The target is the recombination protein RecR from Pseudomonadota: MRDLLDVKRDPATLCVVEAPVDVMAIEQSASFRGHYYVLMGHLSPIDGIGPEQLGLDALCERFDAGEINEVILATNPTVEGEATAYYISERARSAEITVSRIAHGVPLGGELEYTDANTLAHALSGRTVMRE

The starting binder is a nanobody, numbered sequentially along its chain: EVQLVESGGGLVQAGGSLRLSCAASGFTVSGEFFYWYRQAPGKEREWVAAIDDEGPRIYADSVKGRFTISRDNSKNTVYLQMNSLKPEDTAVYYCNVLLEIEPRDYQSYWGQGTQVTVSS

Predicted structure:
């Protein structure tokens, strides 16, 4: 069954990525129907990149306003990406939002690297809710 | 209303060329992230080419050297020039844009696609 490519997206399901190129990999799977929150970076104490520089205060206000039902954390599998995912997960969980974690590739040397579309589709479908 | 309309597909013999157009409405193409994808019958959708603001054009290995993505801001249109076409390039080609609709809140939009058929 070929779904319409211009299907209306659910703004209450939010996938958090570090960069626009990461969206390309997820969109290739054609299985995600929510919105993207693109950080344009990650938490980095060495580079002086804190939550404010990533707009996380504004994101948390959206969490508190009850606009979001699920957050899918798709930052890269790096120390910085995991730290960023953890920070966001703590805030989302405090607002009783369902939080899930998946990981995907990072561009290398200006070329796109991406996880296979079938692997991404499985990760999105079988994503693990982050619980204590 | 954001819309992407692909055109320029058709039937072409191997070794031939086609130029696909993606006409955008409801936003300006300047500075936006555009992608071309394709999907052959019974196969997974695959990325083909990408263009962002001032960044480099990026291509899948299977089309490198044969395809060129470009942008004409005056016509609000993105193109895919396809040269040296092969039967394995046969697919529906889709234009895709990633738009920031609120600060850091992005939505991806797709066109309906245009069929490219390369006969041997």
């Amino acid at each position: 069954m070929r779904d319409l490519l211009d299907v209306k997206r659910d703004p209450a399901t939010l996938c958090v990525v570090e960069a626009p190129v990461d969206v390309m990999a997820i969109e290739q799977s054609a299985s995600f129907r929510g919105h993207y929150y693109v950080l344009m970076g990650h938490l980095s104490p060495i580079d002086g990149i804190g939550p404010e520089q990533l707009g996380l205060d504004a994101l948390c206000e959206r969490f508190d306003a009850g606009e979001i039902n699920e957050v899918i954390l798709a930052t890269n599998p790096t120390v910085e990406g995991e730290a960023t995912a953890y920070y966001i997960s703590e805030r989302a969980r405090s607002a009783e939002i369902t939080v899930s974690r998946i990981a995907h590739g990072v561009p290398l040397g200006g070329e796109l690297e991406y996880t296979d579309a079938n692997t991404l589709a499985h990760a999105l479908s079988g994503r693990t809710v982050m619980r204590e | 209303e954001v819309q992407l309309v692909e055109s320029g597909g058709g039937l072409v013999q191997a070794g031939g060329s086609l130029r696909l157009s993606c006409a955008a409405s409801g936003f300006t193409v300047s500075g936006e992230f555009f992608y071309w994808y394709r999907q052959a019958p019974g196969k997974e959708r695959e990325w083909v080419a990408a263009i962002d603001d001032e960044g480099p054009r990026i291509y899948a290995d299977s089309v490198k050297g044969r395809f060129t993505i470009s942008r004409d801001n005056s016509k609000n249109t993105v193109y895919l020039q396809m040269n040296s076409l092969k039967p394995e390039d046969t697919a529906v080609y889709y234009c895709n844009v990633l738009l920031e609709i609120e600060p850091r809140d992005y939505q991806s939009y797709w066109g309906q696609g245009t069929q490219v058929t390369v006969s041997s």

All structures and binding outcomes here are computed predictions, untested by experiment.

What does F33W+P103W+Y106W do to the starting nanobody, our initial reference? It is predicted to diminish binding sharply. In the reference, binder F33 rests on target P20, binder P103 grazes target Y37, and binder Y106 pairs its backbone with target Y36 while lying against target V38 and M40. The variant cannot be placed reliably. Three tryptophans may be too bulky, but none can be singled out.

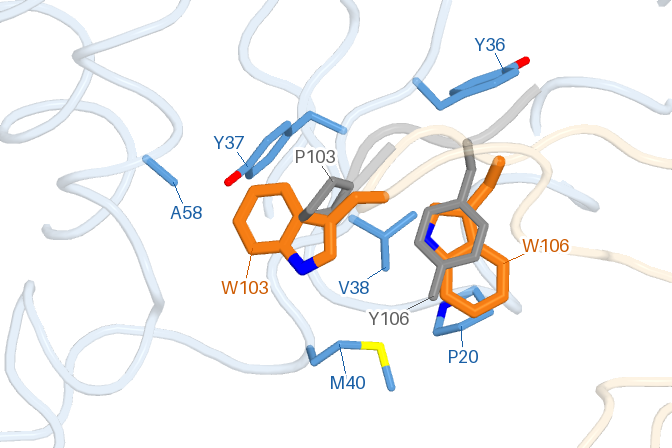
Y106W and P103W near target Y36, Y37, V38 and M40, with old side chains gray, new ones orange and target residues blue. The close-ups each come from a single predicted structure, whose polar contacts are dashed; the text goes by what most predictions agree on, which may be fewer bonds.

How does L98Y+Y106E, in the CDR3 loop, fare? A large loss of binding is predicted. Binder L98 normally sits against target P20 and V23, and binder Y106 covers another nonpolar patch. No dependable model of the complex emerges, though crowding the first site and putting a charge into the second are both plausible costs.

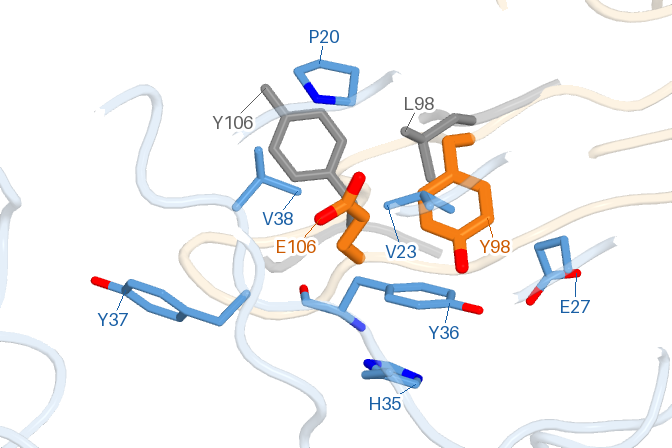
L98Y and Y106E, overlaid on the reference pose, near target P20, V23, Y36 and V38.

Does F33L+P103F make a difference? Predicted binding stays about level, so the reference stands. Leucine keeps only a glancing contact with target P20, while the new phenylalanine reaches target G55 and A58. Binder R104 also trades packing against target L54 for M40. The gains and losses may cancel.

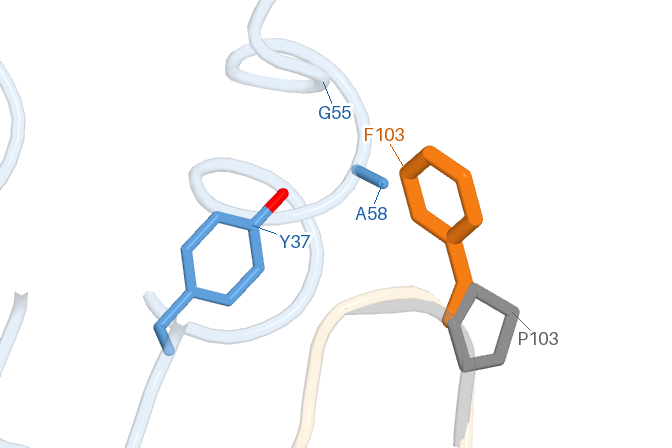
P103F beside target Y37, G55 and A58.

What follows from F33E+R104Y? The pair is predicted to diminish binding. Binder R104 lies against target Y37, L54 and G55, pairs backbones with V38, and hydrogen-bonds to the main chain of L39, Q53 and L54. Tyrosine cannot match arginine's array of donors, and glutamate may suit nonpolar target P20 poorly. With the variant's placement uncertain, either could be responsible.

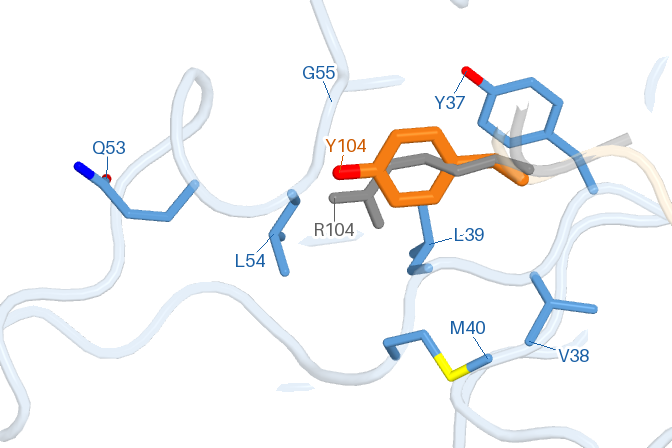
R104Y among target Y37, V38, L39, Q53 and L54.

And F33Y+R104I+D105N? This variant is expected to diminish binding. In the reference, binder D105 hydrogen-bonds to target H35 and forms a salt bridge with target R62. Asparagine removes that charge, while isoleucine removes the donors of binder R104 next door. Losing both may be costly, but there is no trustworthy structure to check.

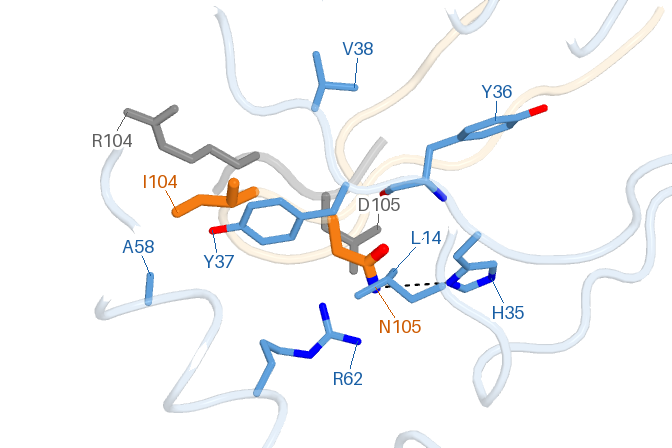
R104I and D105N near target H35, Y37, V38 and R62.

How does Y35H+N96P compare with the reference? Modelled binding diminishes. Binder Y35 had touched target M24 and hydrogen-bonded to the backbone of target P20, while binder N96 only brushed target E27. The variant finds no clear position. Histidine may fall short of the tyrosine's partners, or proline may distort the base of CDR3.

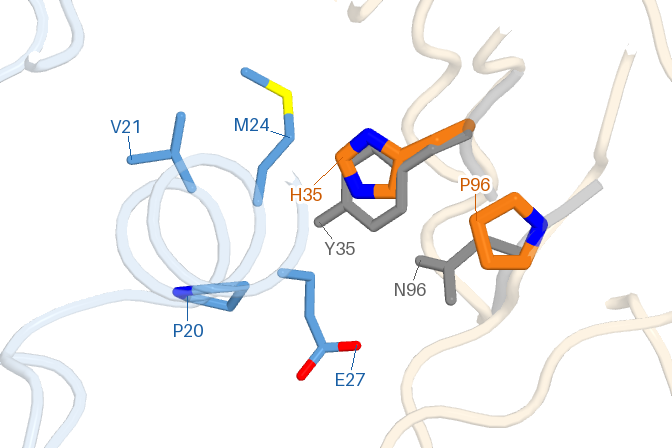
Y35H and N96P, overlaid on the reference pose, near target P20, M24 and E27.

What is the effect of L98E+Y109F? It is predicted to diminish binding greatly. Binder Y109 has no lasting contact with the target, so suspicion falls on the charge replacing binder L98 beside target P20 and V23. That remains an inference, since the complex cannot be modelled with confidence.

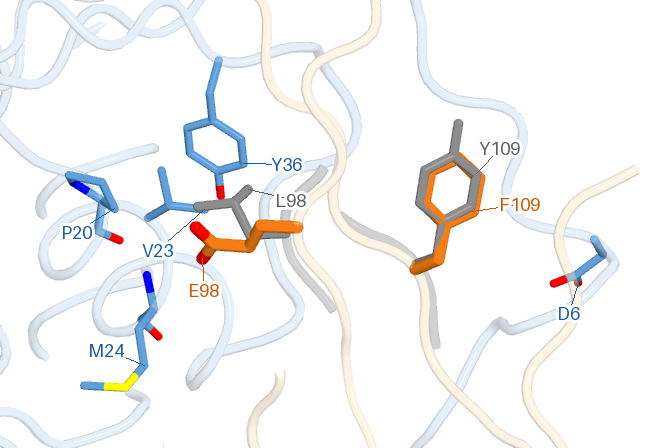
L98E and Y109F with target P20, V23 and M24.

What happens with I101V+S108E? Predicted binding falls steeply. Binder I101 only skims target H35, whereas binder S108 nestles against target E27 and hydrogen-bonds to it. The new contacts are unknown, but a longer, negatively charged side chain could both crowd and repel that glutamate.

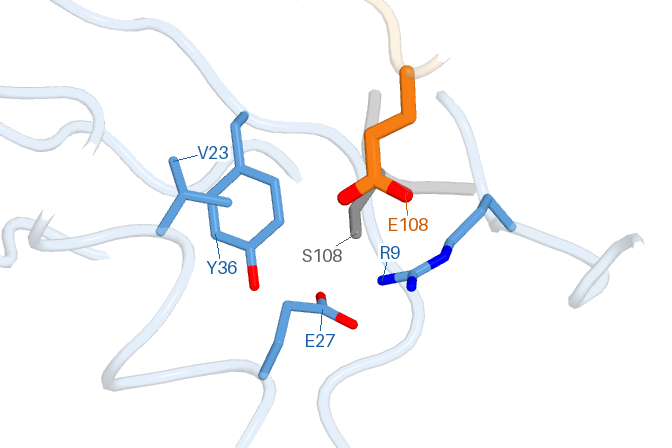
S108E near target R9, V23, E27 and Y36.

How about L98I+S108R? These substitutions are predicted to diminish binding severely, and they yield no reliable pose. Arginine could in principle pair with target E27, so poor results with both charges suggest that binder position 108 has little room. Isoleucine's different branching may also spoil the fit against target P20 and V23.

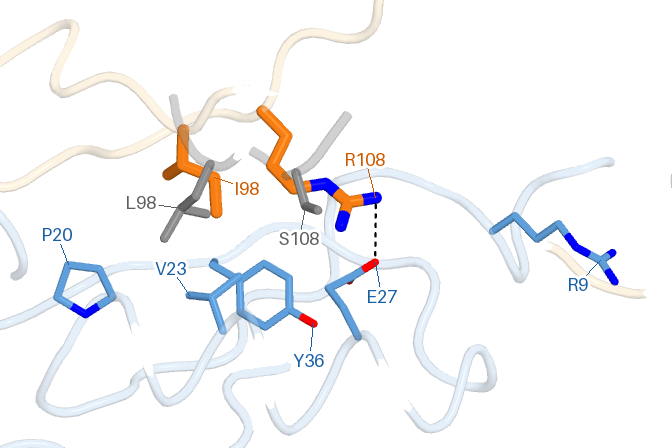
S108R and L98I near target P20, V23 and E27.

What does F33Y+Q107T bring? It is predicted to boost binding, and this variant becomes the reference. Tyrosine rests on target P20 as phenylalanine did. Threonine stays against target H35 but gives up glutamine's hydrogen bond to it and its contact with target R9. The contacts do not explain the gain, though threonine's preference for extended backbones might steady this stretch of CDR3.

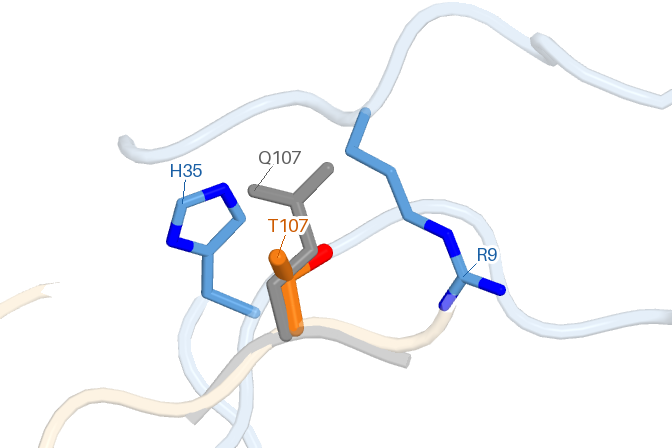
Q107T beside target R9 and H35.

How does this reference respond to L98P+S108R? Binding is expected to diminish drastically, and no credible arrangement of the complex is found. Proline may bend the loop and forfeit leucine's packing against target P20 and V23, while arginine again replaces the small serine facing target E27.

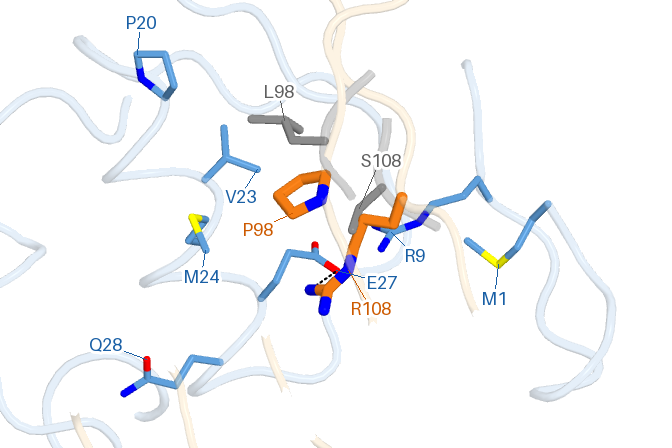
S108R and L98P near target P20, V23, M24 and E27.

What comes of P103R+R104F? Predicted binding is essentially unchanged, and the reference is kept. Binder R103 makes only light contact with target Y37, E52 and G55. Binder F104 loses the hydrogen bonds to target L39, Q53 and L54, but retains backbone pairing with V38 and lies against Y37, L39, L54 and G55. Binder Y33 also reaches target M40, so added packing may offset the lost bonds.

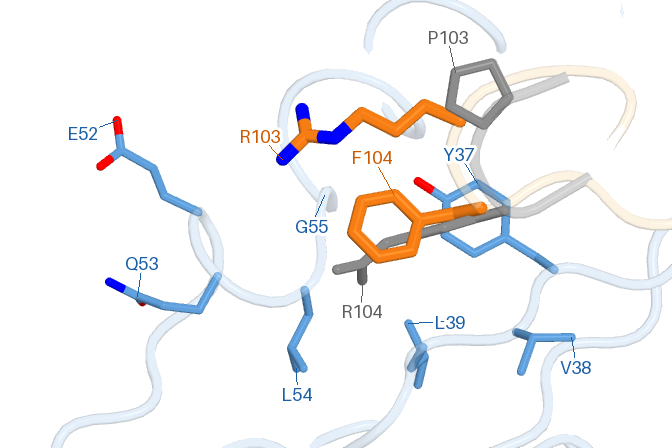
R104F and P103R near target Y37, V38, L39, E52 and G55.

Does R104L+Y109W shift the balance? Little change in binding is predicted, so neither substitution is retained. Binder L104 keeps just the packing against target Y37 and the backbone bond to target V38, and binder position 109 still has no consistent partner. Arginine's extra hydrogen bonds therefore appear dispensable.

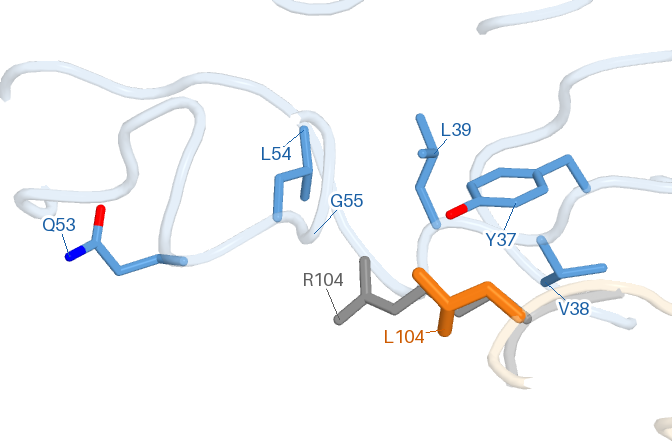
R104L among target Y37, V38, L39 and L54.

What should we expect from Y33R+D105F? The pair is predicted to boost binding substantially and becomes the reference. Binder R33 maintains the contact with target P20. Binder F105 gives up aspartate's hydrogen bond and salt bridge to settle among target L14, Y37, L59 and R62, while binder E102 takes over the bridge to target R62. Covering this largely hydrophobic patch probably drives the gain, although neither substitution is tested alone.

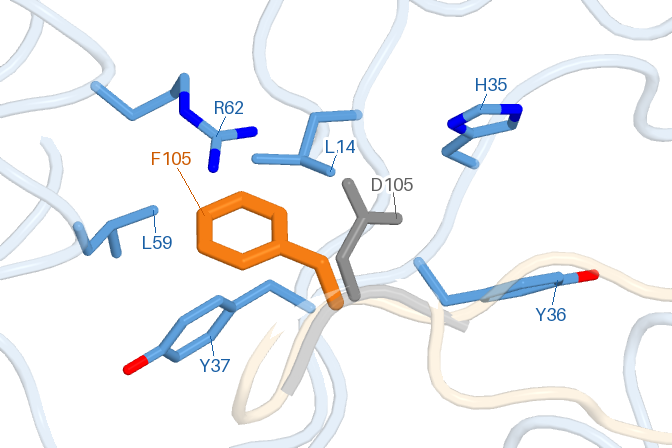
D105F among target L14, Y37, L59 and R62.

Where does Y35I+N96T+I101Y lead? A boost in binding is predicted, and all three substitutions pass into the reference. Binder Y101 adds a hydrogen bond to the existing packing against target H35, binder I35 still meets target M24, and binder T96 has no steady partner. Elsewhere, binder Y37 and I58 gain contacts with target E27 and M24 respectively, while binder S108 loses a backbone hydrogen bond to target R9. The benefit may be shared among these changes.

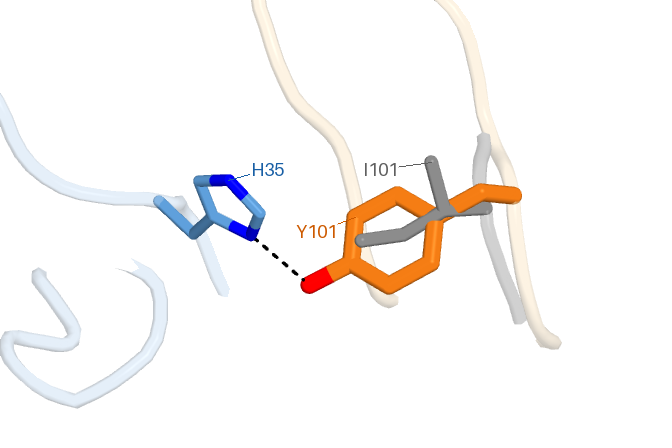
I101Y beside target H35.

What results from R33F+R104V+Y106I? It is predicted to diminish binding markedly. Binder F33 spreads over target P20, V21 and M24, and binder R45 and S108 gain hydrogen bonds. However, binder V104 loses every hydrogen bond that arginine made, including the backbone link to target V38 that phenylalanine and leucine preserved. Binder I106 still pairs with target Y36 but loses target M40, and binder I58 leaves target M24. The CDR3 losses probably outweigh the gains.

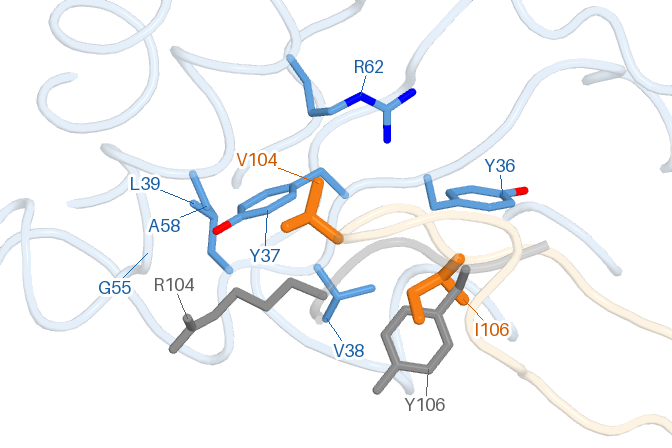
R104V and Y106I near target Y36, Y37, V38 and R62.

How does A50D+I58F+Y101K perform? Binding is predicted to hold roughly steady, leaving the reference in place. Binder D50 moves against target M24 as position 58 lets go of it, and binder K101 no longer engages target H35. Binder R45 gains contacts with target Q28 and binder S108 with target R9, while binder R33 and Y37 lose their packing against target P20 and E27. These contacts seem to be exchangeable.

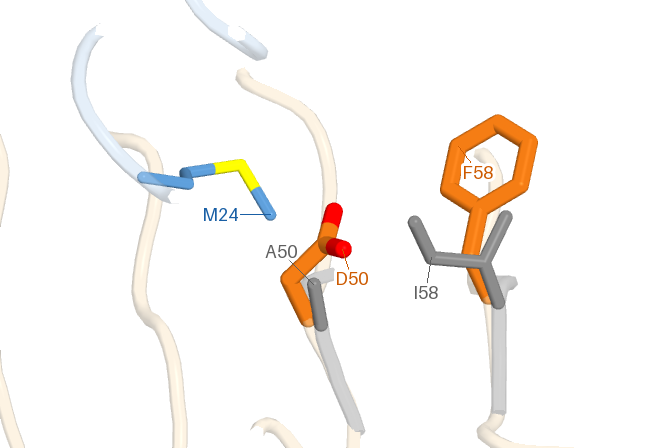
A50D and I58F beside target M24.

The best design overall carries F33R+Y35I+N96T+I101Y+D105F+Q107T, which together are predicted to boost binding greatly over the start, with a confidently modelled interface: EVQLVESGGGLVQAGGSLRLSCAASGFTVSGERFIWYRQAPGKEREWVAAIDDEGPRIYADSVKGRFTISRDNSKNTVYLQMNSLKPEDTAVYYCTVLLEYEPRFYTSYWGQGTQVTVSS

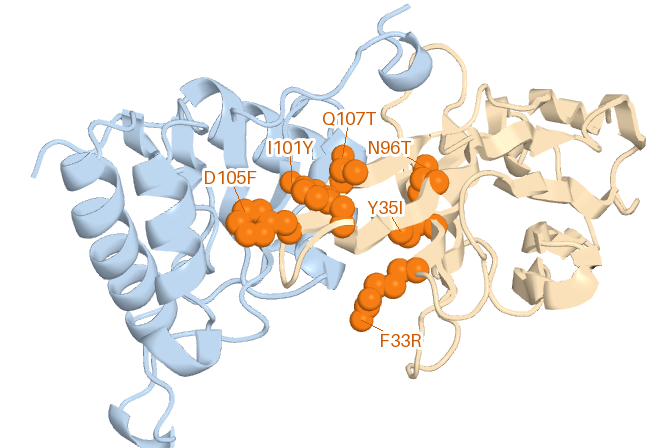
The final complex, with the target pale blue, the binder pale orange and side chains that differ from the start as orange spheres.

The predictions favor a CDR3 that runs along the target's strand, with binder positions 104 and 106 pairing their backbones with target V38 and Y36. Between them, phenylalanine at 105 covers target L14, Y37, L59 and R62, and binder E102 supplies the salt bridge. Position 104 accepts arginine, phenylalanine or leucine, whereas variants with tyrosine, isoleucine or valine there score lower. Tyrosine is preferred at 106, and threonine at 107 accompanies a gain.

Against the target helix spanning P20 to Q28, the models favor binder L98 on the nonpolar patch and a small polar S108 beside target E27, supported by binder framework residues Y37, W47 and W110. Binder positions 33, 101 and 103 are more permissive. The changes to avoid are bulk or charge at 108 and replacement of L98 or Y106: every such variant is predicted to diminish binding sharply, although each carries more than one substitution.